Q: The target is a bacterial MarR/EmrR family transcriptional regulator: MTGAAFDEVIHAPNRLQICSMLAAVDSMEFSVVREALGVSDSVLSKHVKVLQEAQYASVTKVRRRAWLALTPTGRKALAGHIGELRRIVKQAEADR

The starting antibody Fv, with heavy (HC) and light (LC) chains each numbered sequentially, is: VH: EVQLQQSGAELVRPGALVKLSCKASGFTGALDYIHWVKQRPEQGLELIGWILMLFGFPIYDPKFQDKASITADTSSNTAYLQLSSLTSEDTAVYYCARSDGLALRYWGQGTTLTVSS VL: DIKMTQSPSSMSASLGESVTITCKASRDIGKYLSWYQQKPWKSPKTLIYYADKLADGVPSRFSGSGSGQDYSLTISSLESDDTATYYCLQTKQFPITFGSGTKLELK

Backbone model:
Amino acid sequence: MTGAAFDEVIHAPNRLQICSMLAAVDSMEFSVVREALGVSDSVLSKHVKVLQEAQYASVTKVRRRAWLALTPTGRKALAGHIGELRRIVKQAEADR
Amino acid sequence: EVQLQQSGAELVRPGALVKLSCKASGFTGALDYIHWVKQRPEQGLELIGWILMLFGFPIYDPKFQDKASITADTSSNTAYLQLSSLTSEDTAVYYCARSDGLALRYWGQGTTLTVSS
Amino acid sequence: DIKMTQSPSSMSASLGESVTITCKASRDIGKYLSWYQQKPWKSPKTLIYYADKLADGVPSRFSGSGSGQDYSLTISSLESDDTATYYCLQTKQFPITFGSGTKLELK
């Protein structure tokens, strides 16, 4: 069985959503992510900072607009985390 | 084998609402994103939006924000595209596709929607 | 939004020939580009991802190249089955955007 790792940095509700949105593209504008989450600039900035400190996300500024992306490390960590969540869900369903 | 099975063709009147489905089978990785793509005759391909199946987090192209609603049912591994306030501009083939972040790797067979007055 | 300019819009070619289709992005897309084949009445099929990587089950006579803003799909040793419309797609930035397509006919 390939090991999957539960990741507490990613698992926070807002950070899980952020990572999930970013994984489908190389980058996404900060304002698009903010609107999709329904949070303030400051709330999104705090979560992005946590992801940056974990080396999972990067921010690039172009013409006064901020663009968010997952790093290769972040993409791997997200995939592992989602794999572990799927395992847990399957276990819970089988126990019913 | 990854497969995406879409619901059948729809013929509807203007102003109506329609809900199209896309059942996914055969996981190919940890992330399972379903994209919805519109193709009008002679107009090429347009992204509508996507959803992460496990958590039901939809993202929309702004052009479709007020037209489309994307949802998912994780128990049946099915994504849905609901289109509202239909007009002749909505007549198209609608595809679902599975993405790995680099490409739309697997495509459904398409659902033809005809909006006719 | 990143604009994808695809050319030519249509072309004809003979069996056994080699053809090249191009896509130009309005910004550097860092090889986040994929190519699709759509035969009449069929859904698209993935040919190339990450600019130059061949998708599973795709013949090696298809190849992709490019970087930055300029990308190409080359189809060598054309077969009649290659009659289709070809699309590029950028996945560098949201929203992801398609090229307008190139219709290829074998004569």
């Amino acid at each position: 069985m390939t090991g999957a790792a539960f990741d507490e940095v990613i698992h926070a509700p807002n950070r899980l959503q952020i990572c999930s949105m970013l994984a489908a593209v190389d980058s996404m504008e900060f304002s698009v992510v903010r609107e999709a989450l329904g949070v303030s600039d400051s709330v999104l900035s705090k979560h992005v900072k946590v992801l940056q400190e974990a080396q999972y996300a990067s921010v690039t500024k172009v013409r006064r607009r901020a663009w968010l992306a997952l790093t290769p490390t972040g993409r791997k960590a997200l995939a592992g985390h989602i794999g572990e969540l799927r395992r847990i869900v399957k276990q819970a369903e089988a126990d019913r | 084998e990854v497969q995406l099975q879409q619901s059948g063709a729809e013929l509807v009147r203007p102003g109506a609402l329609v809900k199209l489905s896309c059942k996914a089978s055969g996981f190919t990785g940890a992330l399972d994103y379903i994209h919805w793509v519109k193709q009008r005759p002679e107009q090429g391909l347009e992204l509508i939006g996507w959803i992460l199946m496990l958590f039901g987090f939809p993202i929309y192209d702004p052009k479709f924000q007020d037209k489309a609603s994307i949802t998912a049912d994780t128990s049946s591994n099915t994504a849905y595209l609901q289109l509202s306030s239909l007009t002749s501009e909505d007549t198209a083939v609608y595809y679902c596709a599975r993405s790995d972040g680099l490409a739309l790797r697997y495509w459904g067979q398409g659902t033809t929607l005809t909006v006719s007055s | 939004d990143i604009k994808m300019t695809q050319s030519p819009s249509s072309m004809s070619a003979s069996l056994g020939e080699s053809v090249t289709i191009t896509c130009k992005a309005s910004r550097d897309i860092g090889k986040y580009l994929s190519w699709y084949q759509q035969k009449p009445w069929k859904s698209p099929k993935t040919l190339i991802y990450y600019a130059d990587k061949l998708a599973d089950g795709v013949p090696s006579r298809f190849s992709g190249s490019g970087s930055g803003q300029d990308y190409s799909l080359t189809i060598s040793s054309l077969e009649s089955d290659d009659t289709a419309t070809y699309y590029c797609l950028q996945t560098k930035q949201f929203p992801i955007t398609f090229g307008s397509g190139t219709k290829l006919e074998l004569k």

A: Every structure and every verdict on binding here is computed, not measured.

Q: What comes of tyrosine in place of HC Phe55, with asparagine in place of LC Tyr32?

A: Predicted binding is about the same, so the parent, the best design so far, stays. Tyr55 gives up the target's Ile82 and Leu85 but keeps Leu16 and hydrogen-bonds to Gln17. Asn32 still touches the target's Asp26, without tyrosine's hydrogen bond. Gains and losses may cancel.

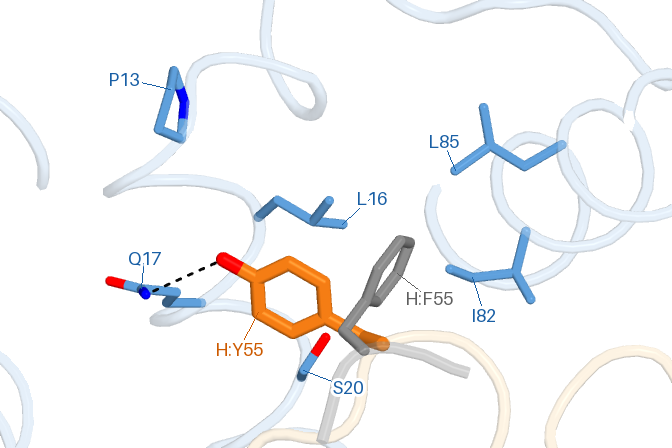
Tyrosine (orange) in place of HC Phe55 (gray), with target residues in blue, including Leu16, Gln17, Ile82 and Leu85. Dashes in these pictures mark polar contacts in a single prediction; the text follows the consensus of the predictions, so the two can differ.

Q: And isoleucine in place of HC Leu31, glutamate in place of HC Asp32 and tyrosine in place of HC Phe55?

A: Together they are expected to hurt. Glu32 gains a salt bridge to the target's Arg86, but HC Ala30 loses its backbone hydrogen bond there. Ile31 leaves target Leu78 and only grazes Ile82, while Tyr55 again leaves Ile82 and Leu85. The lost hydrophobic packing probably outweighs the new charge pair.

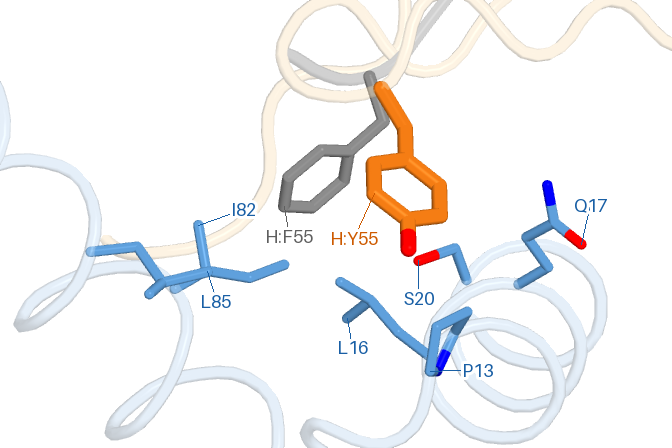
Tyrosine in place of HC Phe55, with target Leu16, Gln17, Ile82 and Leu85.

Q: What about phenylalanine in place of HC Leu31 and lysine in place of LC Tyr32?

A: The pair is predicted to be harmless, without improving on the parent. Phe31 keeps target Leu78 and trades Ile82 for Ala23 and Ala79. Lys32 replaces tyrosine's packing and hydrogen bond to target Asp26 with a salt bridge.

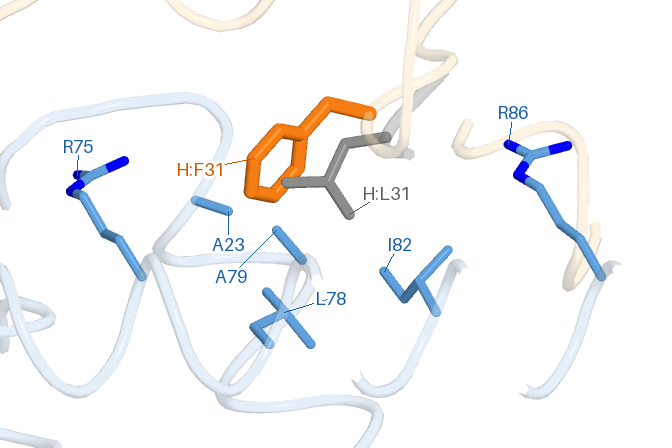
Phenylalanine in place of HC Leu31, with target Ala23, Leu78, Ala79 and Ile82.

Q: How does isoleucine in place of LC Lys92 fare?

A: Predicted binding is weaker. The backbone hydrogen bonds to Asp26 and Ser27, in a target loop, survive, but the salt bridge to Asp26 goes. That suggests the positive charge matters here.

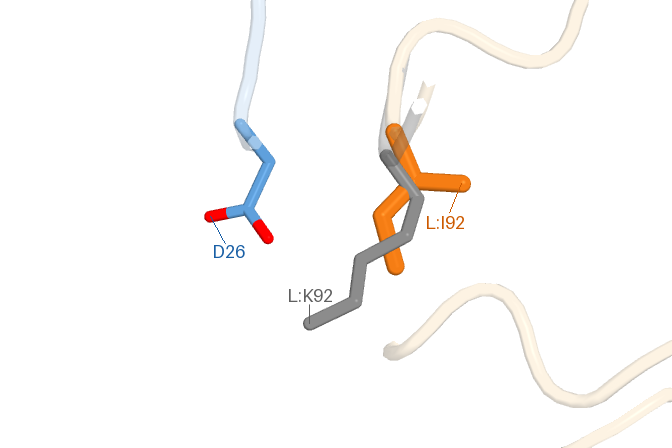
Isoleucine in place of LC Lys92, with target Asp26.

Q: What does lysine in place of HC Ile59 do?

A: The predicted effect is strongly negative. Ile59 rests against the target's Met21, where a charge may be hard to accommodate. The variant's placement is too uncertain to describe new contacts.

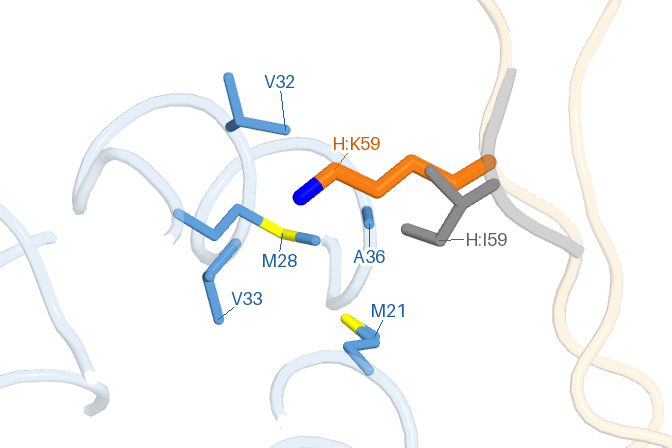
Lysine in place of HC Ile59, overlaid on the parent's pose, with target Met21, Met28 and Val32.

Q: And phenylalanine in place of HC Leu52?

A: This is expected to help, and it becomes the parent. Leucine only brushes the target's Ser20, whereas the larger ring lies against both Ser20 and Ile82, plausibly filling space between their helices. The gain comes despite LC Lys92 losing its backbone bond to target Asp26.

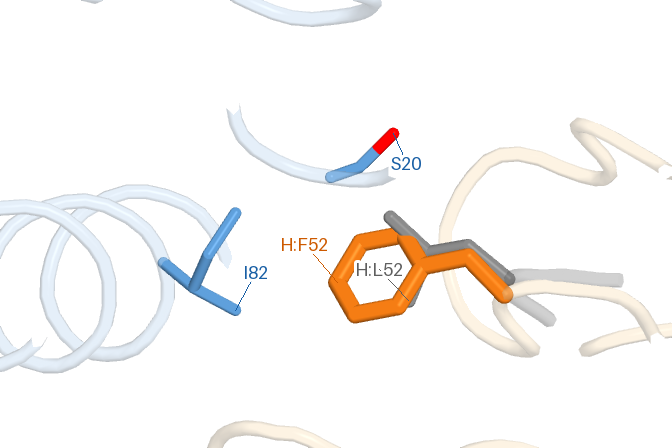
Phenylalanine in place of HC Leu52, with target Ser20 and Ile82.

Q: What follows from leucine in place of HC Phe52, plus glutamate in place of LC Thr91?

A: Predicted binding is much weaker. Returning to leucine surrenders the packing just gained. Glu91 keeps threonine's backbone hydrogen bond to target Asp26, but an acid near that aspartate may add a cost of its own.

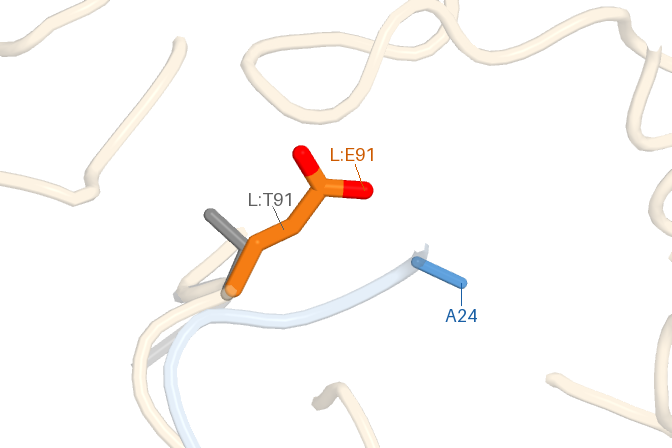
Glutamate in place of LC Thr91, with target Ala24.

Q: What about arginine in place of HC Phe55?

A: It is predicted to be very harmful. Phenylalanine contacts the target's Leu16 and Ile82, while arginine abandons both for Gln17. This hydrophobic patch seems poorly suited to a charged side chain.

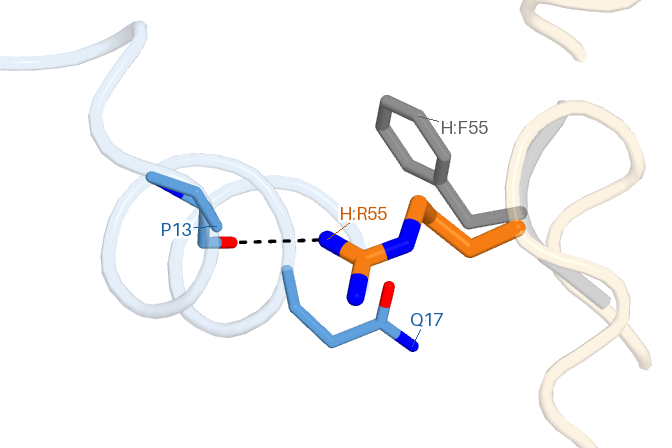
Arginine in place of HC Phe55, the parent overlaid on the new pose, with target Pro13 and Gln17.

Q: And serine in place of LC Phe94?

A: That is expected to hurt badly. Serine retains the backbone hydrogen bond to target Ser27 and contact with Met28, but cannot reach Val32. The ring's nonpolar bulk appears important.

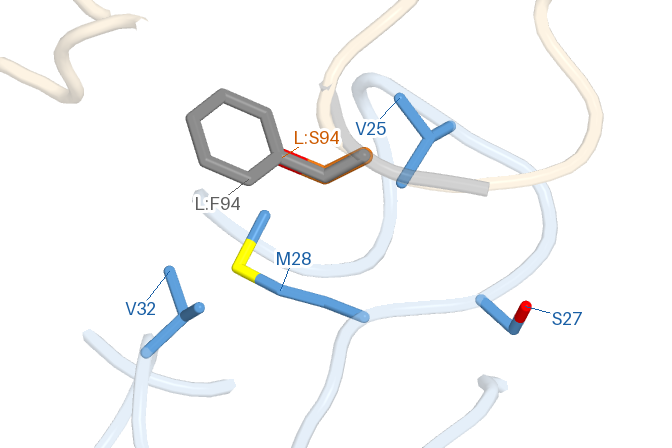
Serine in place of LC Phe94, with target Ser27, Met28 and Val32.

Q: How do lysine in place of HC Leu31 and tyrosine in place of HC Phe52 fare?

A: Their predicted effect is strongly negative. Leu31 sits against target Leu78 and Ala79, whereas lysine finds no stable partner. Tyr52 keeps target Ser20 but loses Ile82, and HC Ala30 loses its bond to Arg86. Either substitution could be responsible, since both make a nonpolar contact more polar.

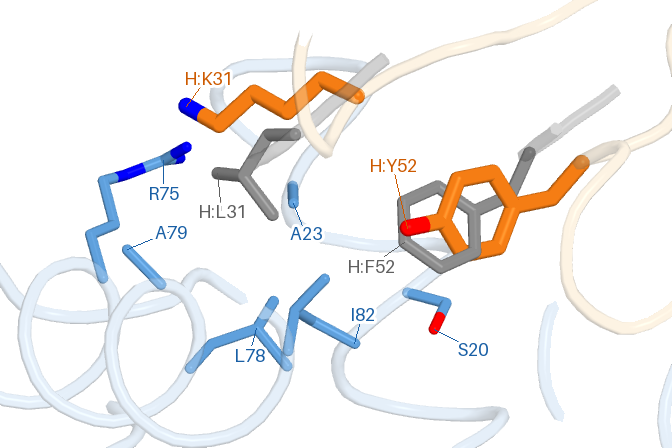
Lysine in place of HC Leu31 and tyrosine in place of HC Phe52, with target Ser20, Leu78, Ala79 and Ile82.

Q: What about leucine in place of HC Phe55, with leucine in place of LC Ala55?

A: Predicted binding is stronger, and both substitutions enter the parent. HC Leu55 keeps target Leu16 but lets go of Ile82, and LC position 55 makes no lasting target contact before or after. The contacts do not explain the gain.

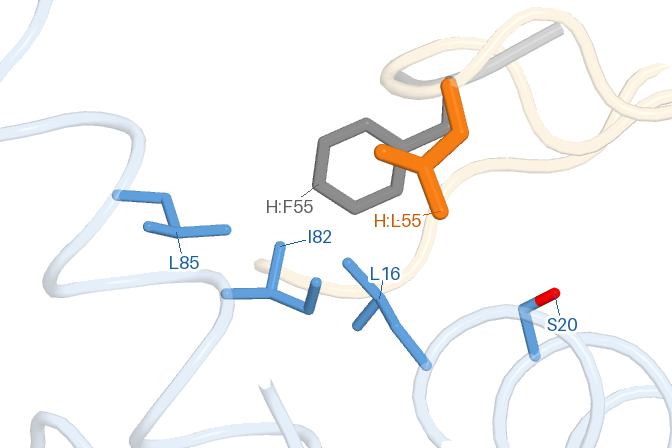
Leucine in place of HC Phe55, with target Leu16, Ser20, Ile82 and Leu85.

Q: And asparagine in place of HC Tyr33, with asparagine in place of LC Lys31?

A: This trial is expected to hurt. Tyr33 hydrogen-bonds to the backbone of target Ser20 and lies along Ser20, Ala23 and Ala24, a stretch the shorter asparagine hardly reaches. LC position 31 has no steady target contact either way, so losing the tyrosine is the likelier cause.

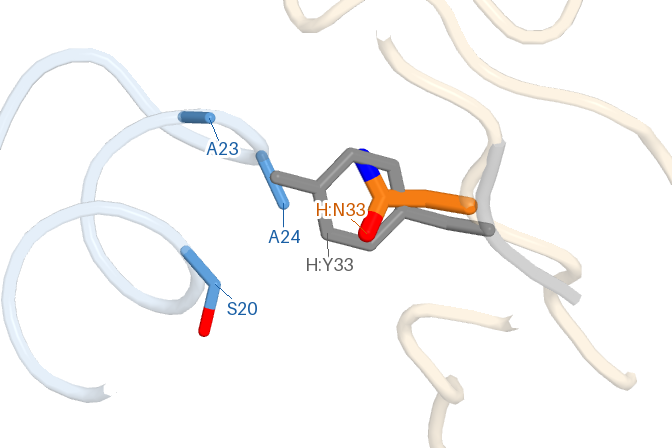
Asparagine in place of HC Tyr33, with target Ser20, Ala23 and Ala24.

Q: What comes of leucine in place of HC Ala30, tyrosine in place of HC Phe52 and valine in place of HC Phe57?

A: The combination is predicted to be very harmful. Leu30 touches target Ala79 and Arg86 but loses Ile82, and the backbone bond to Arg86 passes to HC Gly29. Tyr52 again misses Ile82. Val57 keeps target Gln17 but drops Met21 and Ala36. Packing thins at every changed site, so none can be singled out.

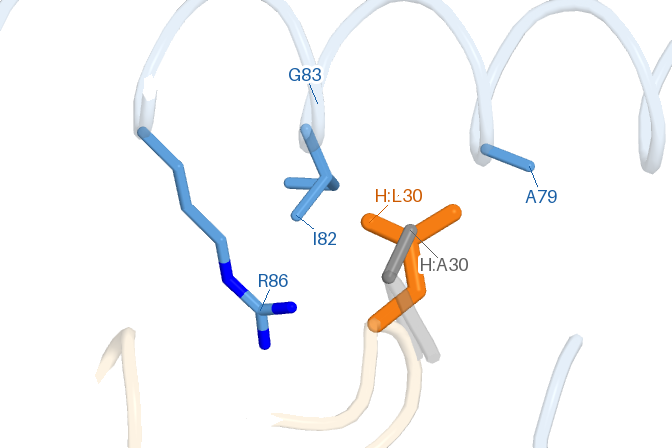
Leucine in place of HC Ala30, with target Ala79, Ile82 and Arg86.

Q: What does phenylalanine in place of HC Leu54 do?

A: Predicted binding is essentially unchanged, and the parent stays. The ring keeps leucine's contacts with target Ile82 and Leu85 and adds Arg86, to no evident benefit.

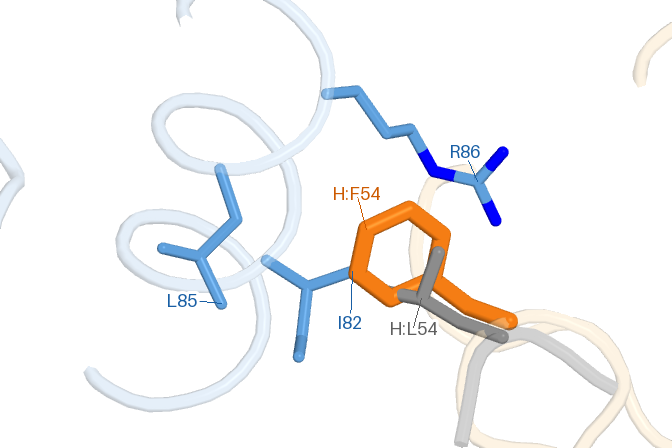
Phenylalanine in place of HC Leu54, with target Ile82, Leu85 and Arg86.

Q: And phenylalanine in place of HC Leu54, together with arginine in place of LC Thr91 and proline in place of LC Ile96?

A: The predicted effect is positive, and all three are kept. Phe54 packs as in the previous trial. Arg91 retains the backbone bond to target Asp26 and adds a hydrogen bond to Ala24's backbone. Pro96 loosens isoleucine's contact with target Val25. Elsewhere, HC Leu102 meets target Arg75 and HC Trp50 leaves Met28. Since Phe54 alone is neutral, the LC substitutions probably contribute, though their shares cannot be separated.

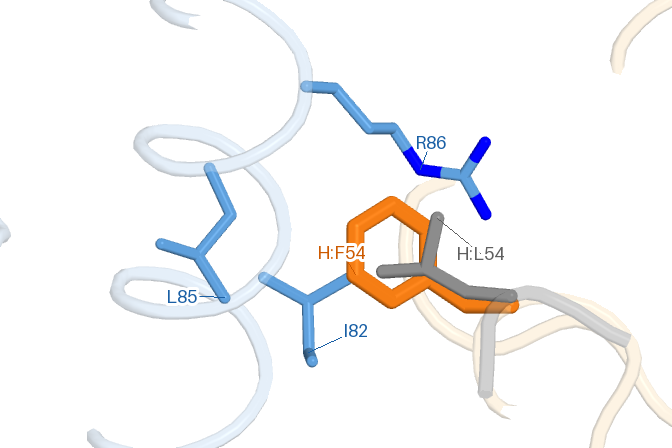
Phenylalanine in place of HC Leu54, with target Ile82, Leu85 and Arg86.

Q: Which design is best overall?

A: That one, with a confidently modelled interface and far stronger predicted binding than the start. It carries HC Phe52, Phe54 and Leu55, and LC Leu55, Arg91 and Pro96: VH: EVQLQQSGAELVRPGALVKLSCKASGFTGALDYIHWVKQRPEQGLELIGWIFMFLGFPIYDPKFQDKASITADTSSNTAYLQLSSLTSEDTAVYYCARSDGLALRYWGQGTTLTVSS VL: DIKMTQSPSSMSASLGESVTITCKASRDIGKYLSWYQQKPWKSPKTLIYYADKLLDGVPSRFSGSGSGQDYSLTISSLESDDTATYYCLQRKQFPPTFGSGTKLELK

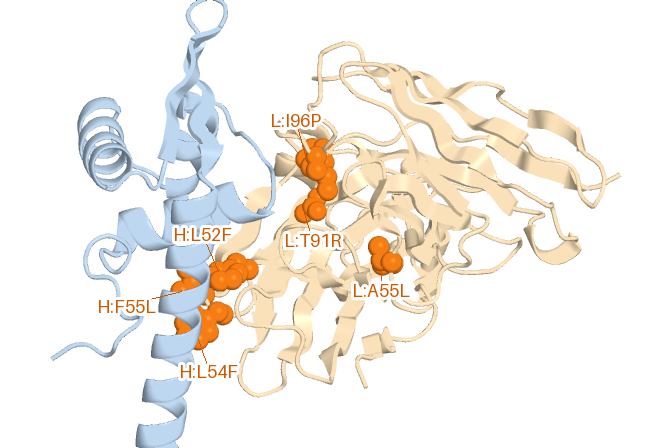
The final complex, target pale blue and binder pale orange, with side chains that differ from the start as orange spheres.

Q: What does this target want from a binder?

A: The predictions favor nonpolar HC side chains against its helices: phenylalanine at 52 spanning Ser20 and Ile82, leucine or phenylalanine at 31 by Leu78 and at 54 by Leu85, leucine at 55 on Leu16, and isoleucine at 59 on Met21. HC Ala30, Tyr33 and Phe57 look worth keeping, though they are only changed alongside other substitutions.

At the target's Asp26 loop, they favor LC backbone hydrogen bonds, supported by a positive side chain at 92 and perhaps 91, and a large hydrophobic residue at 94 covering Met28 and Val32.

They argue against a positive charge at HC 55 or 59, losing the charge at LC 92, and serine at LC 94. Less certainly, they also disfavor lysine at HC 31, tyrosine at HC 52 and an acid at LC 91.